Engineer: How does a nanobody grip helices whose small hydrophobic patch of proline, alanine and leucine is bordered by acidic and polar side chains? That is the problem at this site on a uracil-DNA glycosylase-like domain-containing protein from Microbacteriaceae.

The target is: MPSKLARLEERHVAALNGLVRQLRTTGGSPRVVPWADPDSGGVDARVLVLFESPANLTVSAGASAFSSEDNENATSRSFAAARIEAGMTRRDYLRWNVVPWPLFDAAGVRRPPNADDLDEAQPALAAVIELMPGLSSIVTFGATALTAVMRYYTLHDHPVIVPVLAAPHPSPANGHRRGENHVRAVNALRRSLP

The starting nanobody is: EVQLVESGGGLVQPGGSLRLSCAASGFTFRSHPSIGWVRRAPGKGEELVAYIYIGLNITDYADSVKGRFTISADISKNTAYLQMNSLRVEDTAVYYCAKARRPLSKEFDHWGQGTLVTVSS

Folding the sequences together gives this model.
Amino acid sequence: MPSKLARLEERHVAALNGLVRQLRTTGGSPRVVPWADPDSGGVDARVLVLFESPANLTVSAGASAFSSEDNENATSRSFAAARIEAGMTRRDYLRWNVVPWPLFDAAGVRRPPNADDLDEAQPALAAVIELMPGLSSIVTFGATALTAVMRYYTLHDHPVIVPVLAAPHPSPANGHRRGENHVRAVNALRRSLP
Amino acid sequence: EVQLVESGGGLVQPGGSLRLSCAASGFTFRSHPSIGWVRRAPGKGEELVAYIYIGLNITDYADSVKGRFTISADISKNTAYLQMNSLRVEDTAVYYCAKARRPLSKEFDHWGQGTLVTVSS
Repeated sequence: MPSKLARLEERHVAALNGLVRQLRTTGGSPRVVPWADPDSGGVDARVLVLFESPANLTVSAGASAFSSEDNENATSRSFAAARIEAGMTRRDYLRWNVVPWPLFDAAGVRRPPNADDLDEAQPALAAVIELMPGLSSIVTFGATALTAVMRYYTLHDHPVIVPVLAAPHPSPANGHRRGENHVRAVNALRRSLP
Repeated sequence: EVQLVESGGGLVQPGGSLRLSCAASGFTFRSHPSIGWVRRAPGKGEELVAYIYIGLNITDYADSVKGRFTISADISKNTAYLQMNSLRVEDTAVYYCAKARRPLSKEFDHWGQGTLVTVSS
């Protein structure tokens, strides 16, 4: 099987990865923006699955980073388990981060997005949505991803409005509700399917 | 309610330069619209000469103007620009500013009144 890097220009991801190339060079400085996963549905997907921003281990892959459930981190493992239980195939969805690049404070430590970051990233989210002609639903993981979608709906001129199902982020910070979080993730993914 | 007002057209000699402006009202560039410059020359159809998706500064140009024309936008002034350098007689046209309906789309839904550019000795 060809590596994911050899598959960046496959029909279902080529336009998304063209956008990724632009995002890597805009904003004043080069930045890590994960590629769209060629194992996903790409532009042919009916479901857009949104997370906040790239995880640290994903960022450490640099130019080879992918927005993929195949990444070795807890969020990806938890999502994959919920997706499989929900009966969602890899081709049913596209994974995207509402802020597609990592954010750092003045000390170089990762920080969450603020409103200005969401404003800067909104044109990228709008572009991804426009690249998905069959989009029928959005699933958000975590409050920031939901907020980004709601901002897109209320700030963008002509938003593509589809059902939105929100689930909690499966990070260790939500560990005290792990059972409920899993049930909500499975149900959100299952109910997003046509 | 959406309005686009072009200015900066006029008579210029071959090899000269002009800068066209497109002042927008009824919407804000902070919503990251796409803006195009379309020209109509006598006896010819419409030609999209320059395009910008403002939020990501993604631009595109017709082959006929590539390297000579530059589209830009100033979000704070709600204004788009077309810098036209090394002008040729065949650049003579009415130039229209247009707003696209959706991101990355070249289907324009609002148009300005146009500004005439004449390139002549």

Analyst: Every structure and effect here is predicted, and none comes from measurement. With each chain numbered sequentially, binder H32, Y53 and L56 gather around target P123, and I58 rests on target Q22. In CDR3, L104 covers target A127 and P103 lies against target E130 and H156, while K99 and R102 form salt bridges to target D157 and E130, respectively. Each candidate is compared with the parent, the best design so far.

Engineer: What does S31R/Y53G/G55K do?

Analyst: Predicted affinity falls, and no reliable pose emerges. Glycine removes the Y53 ring and its hydrogen bond to the backbone of target P123, while two long cations replace small residues that only graze the target. Any of these could be responsible.

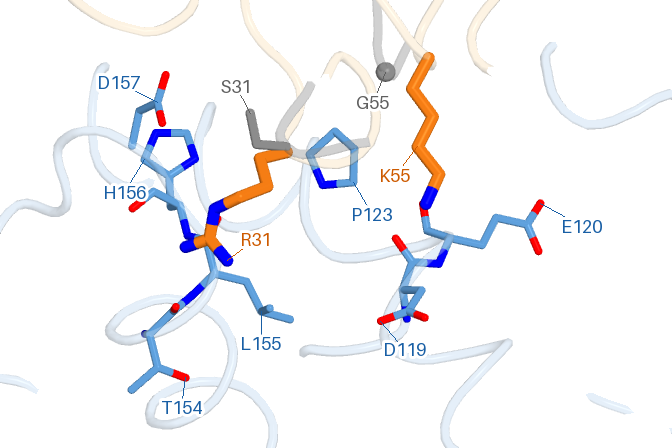
S31R and G55K overlaid on the parent's pose near target P123, L155 and D157, with old side chains gray, new ones orange and target residues blue. Only one of the repeated predictions is pictured each time, with dashes for its possible hydrogen bonds; only those that persist from model to model count as bonds in the text.

Engineer: And H32N, in CDR1?

Analyst: It is a poorer predicted binder. Histidine leans on target P123, and with asparagine the binding mode is uncertain. The smaller amide may cover the proline less well in this parent.

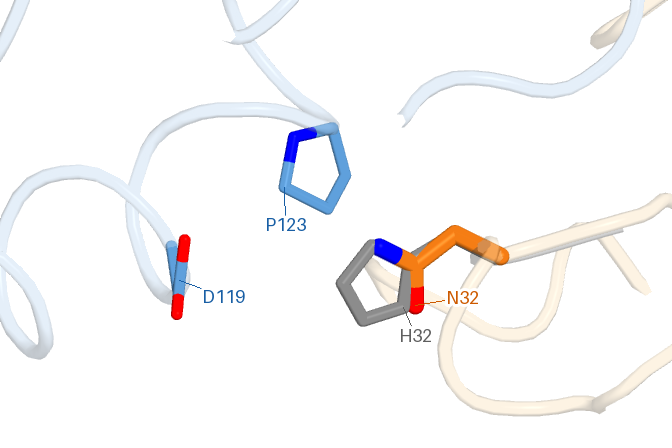
H32N beside target D119 and P123.

Engineer: What about R101L, in CDR3?

Analyst: The predicted effect is negative. The arginine only brushes target H158, and the leucine candidate cannot be placed reliably, so the contacts do not explain the loss.

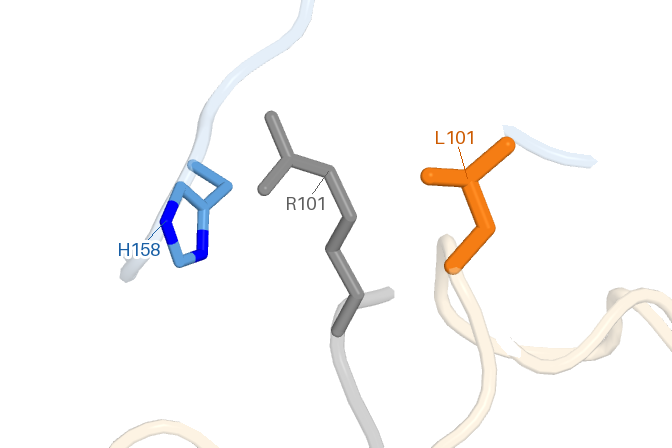
R101L beside target H158.

Engineer: How does L56V fare in CDR2?

Analyst: Predicted affinity rises, making this the parent. Valine keeps leucine's contacts with target L23 and P123, adds L19 and Q22, and makes backbone hydrogen bonds to target Q22 and T26. The shorter side chain may let the loop settle closer. Binder R102 also gains a hydrogen bond to the backbone of target H158.

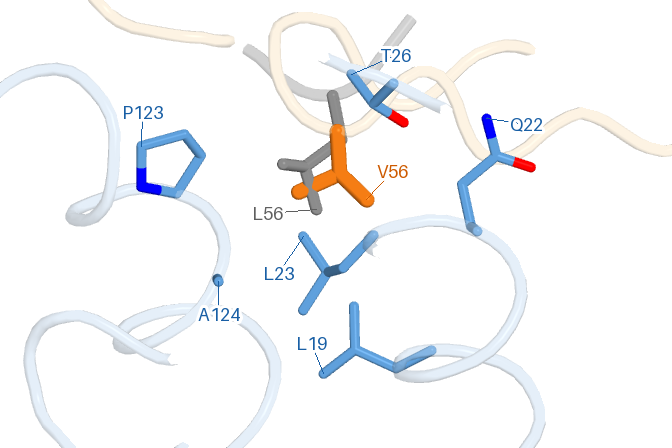
L56V among target L19, Q22, L23, T26 and P123.

Engineer: What comes of H32N/V56L/L104Y?

Analyst: Predicted affinity is higher, and all three mutations carry forward. Y104 keeps leucine's contacts with target A127 and L131 and extends to E130, which also gains a hydrogen bond from binder S105. Meanwhile N32 only skims target P123, and restoring L56 gives up valine's extra contacts. Broader coverage by tyrosine may outweigh those losses, but its contribution is not isolated.

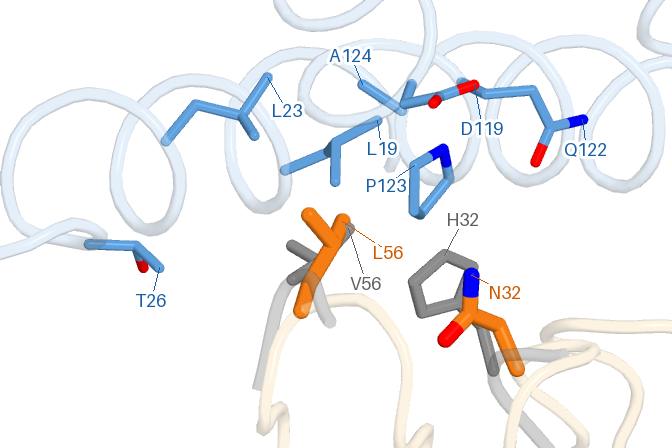
V56L and H32N near target L19, L23 and P123.

Engineer: Suppose that parent takes Y104K.

Analyst: Predicted affinity falls sharply, leaving no dependable pose. Although target E130 is nearby, a flexible cation probably cannot replace a ring lying across the nonpolar target residues A127 and L131.

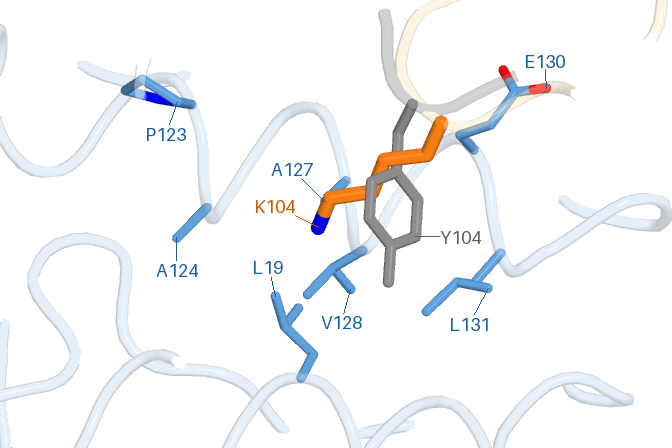
Y104K overlaid on the parent's pose near target A127, E130 and L131.

Engineer: And F27R/Y53W/R101Y?

Analyst: That is a much poorer predicted binder, with no trustworthy placement. In the parent, F27 has no lasting target contact, Y53 bonds to target P123 and R101 rests on target H158. Tryptophan is bulkier than tyrosine and lacks its hydroxyl, but the three effects cannot be separated.

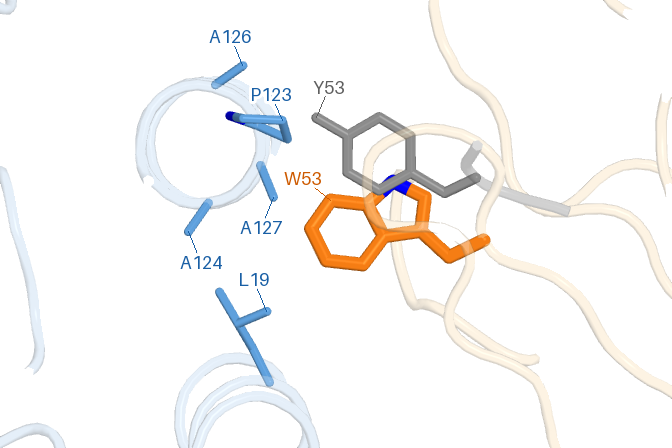
Y53W near target P123, A126 and A127.

Engineer: What happens with N32A/R102G/S105L?

Analyst: The predicted effect is strongly negative. Glycine loses arginine's salt bridge to target E130 and its contact with target H158. L105 still touches E130 but lacks serine's hydrogen bond, and A32 has no steady partner. Losing two polar links to one carboxylate may be costly, though no single mutation can take the blame.

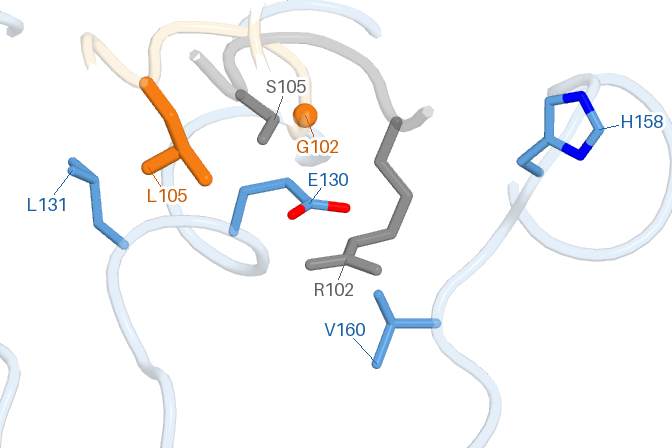
R102G and S105L near target E130, L131 and H158.

Engineer: How about R102I alone?

Analyst: Predicted affinity is far lower, and the pose is unresolved. Isoleucine has neither the charge to pair with target E130 nor arginine's reach toward target H158, which plausibly matters in this parent.

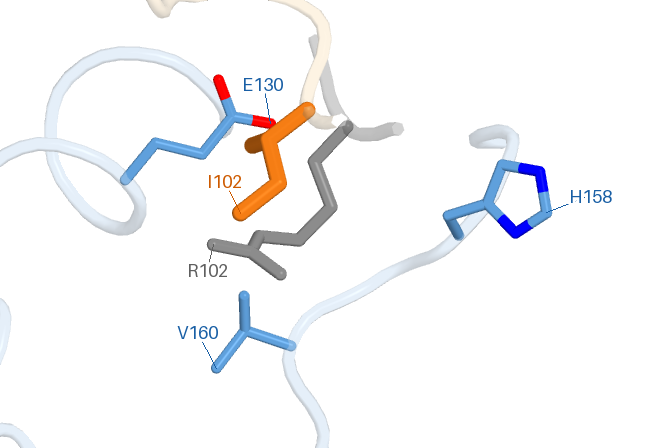
R102I near target E130, H158 and V160.

Engineer: Where does F27Y/Y53F/R101L lead?

Analyst: To much lower predicted affinity, without a credible pose. Phenylalanine lacks the hydroxyl for bonding to target P123, and leucine replaces the arginine lying on target H158. F27Y could also affect CDR1's shape, so the cause stays open.

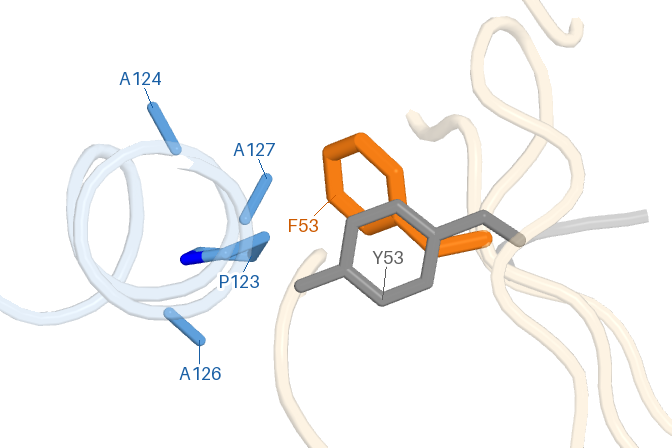
Y53F near target P123, A124, A126 and A127.

Engineer: What of L56F/R101P/Y104L?

Analyst: Predicted affinity falls steeply, and the new contacts cannot be trusted. Phenylalanine might crowd the spot L56 fills at target L23 and P123, proline restricts the CDR3 backbone, and leucine offers less surface than Y104. Their shares of the loss are unknown.

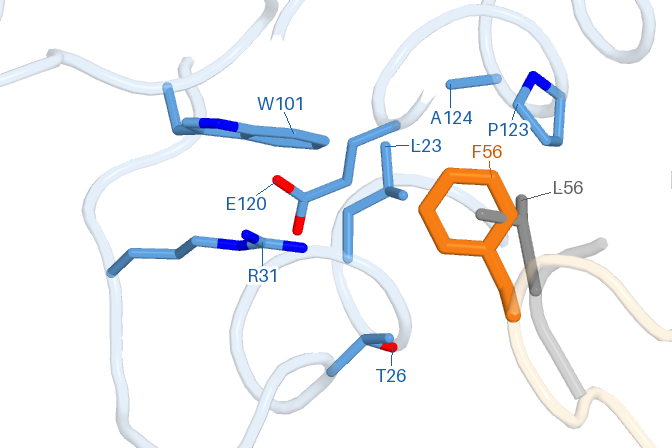
L56F among target L23, T26, P123 and A124.

Engineer: And Y53F/I58L/Y104G?

Analyst: This candidate is a far poorer predicted binder and has no settled pose. It removes the Y53 hydroxyl, reshapes the side chain against target Q22, and deletes the ring covering target A127, E130 and L131. Several parts of the interface may suffer together.

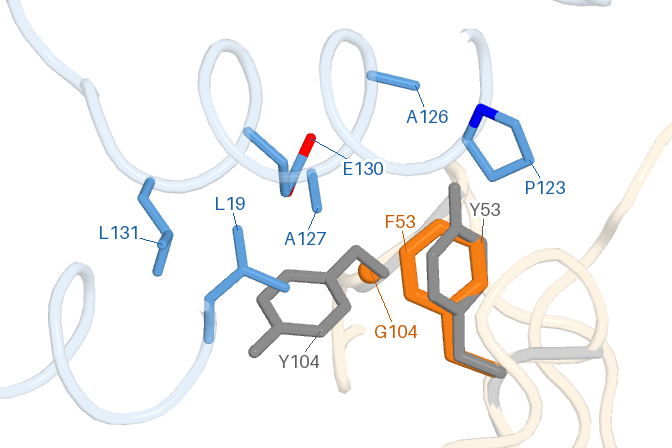
Y53F and Y104G overlaid on the parent's pose near target P123, A127, E130 and L131.

Engineer: What does R102F give?

Analyst: A large negative predicted effect, with no clear binding mode. An aromatic ring cannot reproduce the salt bridge to target E130. Together with isoleucine, this suggests that hydrophobic bulk is no substitute for arginine here.

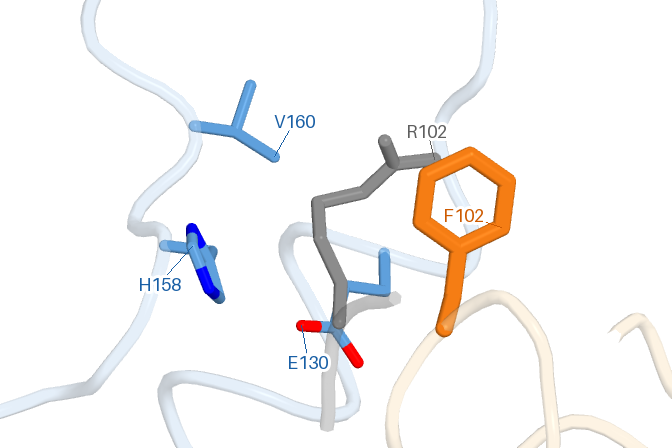
R102F near target E130, H158 and V160.

Engineer: And Y53F by itself?

Analyst: Predicted affinity is lower. The ring still sits on target P123, but the hydrogen bond to its backbone disappears. Binder K99 gains a salt bridge to target D157, while binder R102 and P103 lose some packing. Since only the hydroxyl is removed, its bond probably helps anchor CDR2.

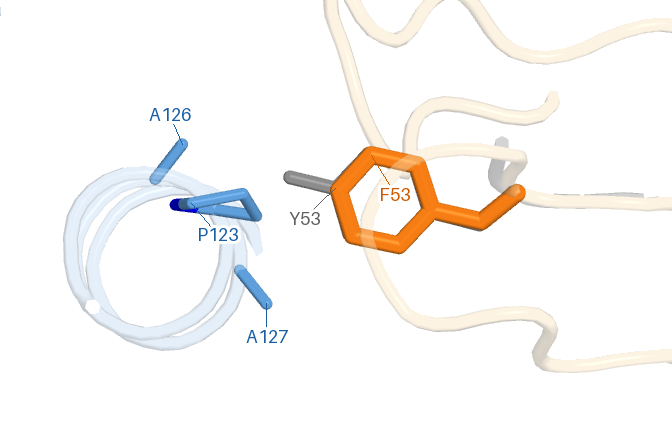
Y53F beside target P123, A126 and A127.

Engineer: How does S105L do alone?

Analyst: It is a better predicted binder and becomes the parent. Leucine has no hydroxyl, yet it keeps contact with target E130 and hydrogen bonds to it through the backbone. Binder Y104 now reaches target L19 and bonds to target Q22, and K99 pairs with target D157. R102 loses its hold on target E130 and H158, so that salt bridge appears dispensable in this arrangement. The gain may come from CDR3 reseating as a whole.

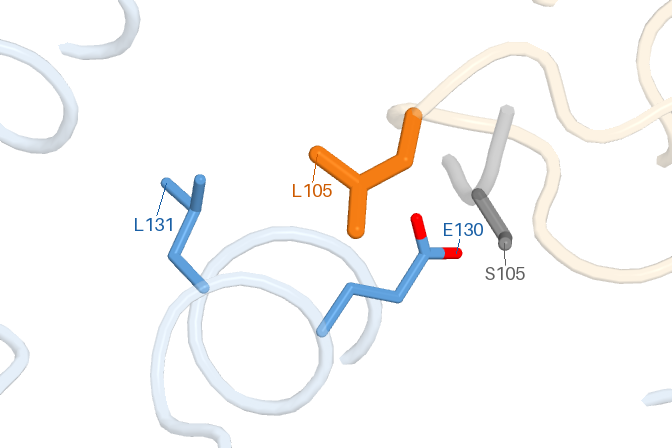
S105L beside target E130 and L131.

Engineer: What does S31T do to that parent?

Analyst: Predicted affinity is about the same, so the parent stays. Serine grazes target L155, whereas threonine lies against it and adds hydrogen bonds to target D157. The new bonds may merely repay the cost of displacing water.

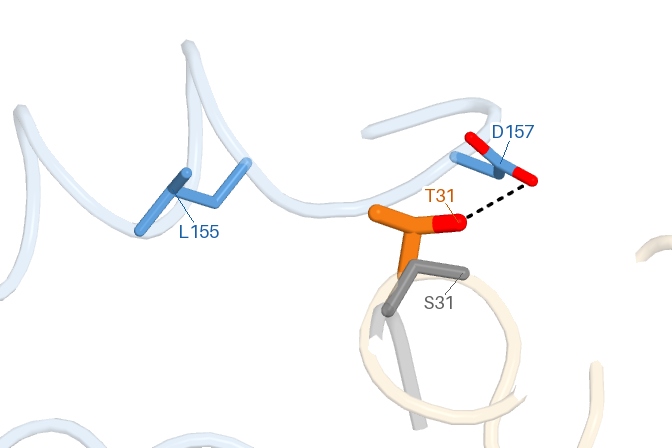
S31T beside target L155 and D157.

Engineer: And R101L in this background?

Analyst: The predicted effect is roughly neutral, and R101 is kept. Leucine sits against target H158, which arginine only brushes, without evident benefit. The same mutation lowers predicted affinity in the starting design, so its effect seems to depend on the surrounding residues.

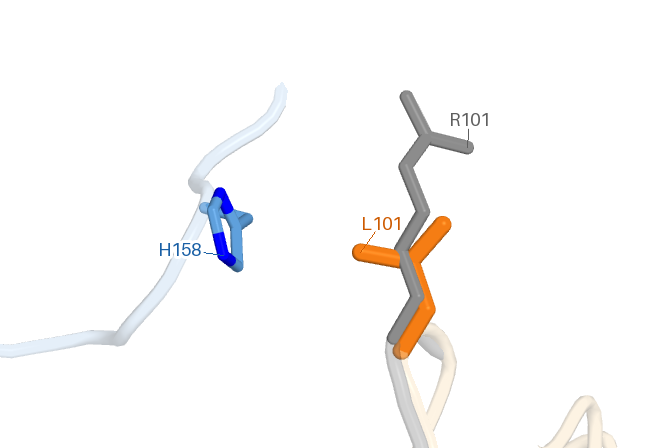
R101L next to target H158.

Engineer: What about Y104H?

Analyst: Predicted affinity falls a long way, and no convincing pose remains. The parent's tyrosine spans target L19, Q22, A127 and L131 and hydrogen bonds to Q22. Histidine is aromatic too, but probably too short and polar to do both jobs.

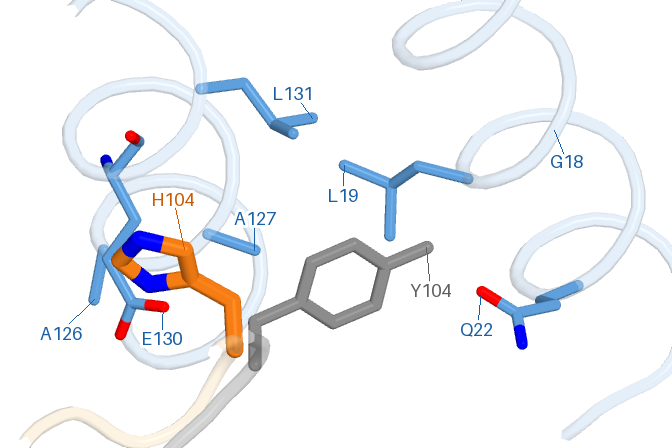
Y104H overlaid on the parent's pose near target L19, Q22, A127 and L131.

Engineer: Which design is best overall?

Analyst: The one carrying H32N/L104Y/S105L. Its predicted affinity is far higher than the starting design's, though its modelled interface is only moderately certain.

Its sequence is: EVQLVESGGGLVQPGGSLRLSCAASGFTFRSNPSIGWVRRAPGKGEELVAYIYIGLNITDYADSVKGRFTISADISKNTAYLQMNSLRVEDTAVYYCAKARRPYLKEFDHWGQGTLVTVSS

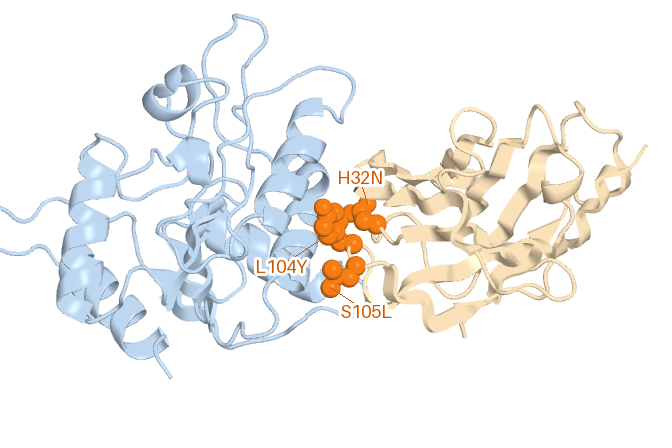
The whole final complex, with the target pale blue, the binder pale orange and side chains that differ from the start as orange spheres.

Engineer: So what does this target want from a binder?

Analyst: The predictions favor two tyrosines that each combine nonpolar packing with a hydrogen bond: Y53 on target P123, and Y104 across target L19, Q22, A127 and L131. Aliphatic side chains support them, with leucine or valine at binder position 56 against target L23 and P123, I58 at target Q22, and L105 at target E130. Around these, binder N32 meets target P123, P103 meets target H156, and K99 supplies a positive charge for target D157.

They disfavor removing the Y53 hydroxyl or replacing Y104 with lysine or histidine. They also disfavor hydrophobic replacements for R102, although that evidence comes from a parent in which it still pairs with target E130. Extra contacts at binder positions 31 and 101 bring no clear predicted gain.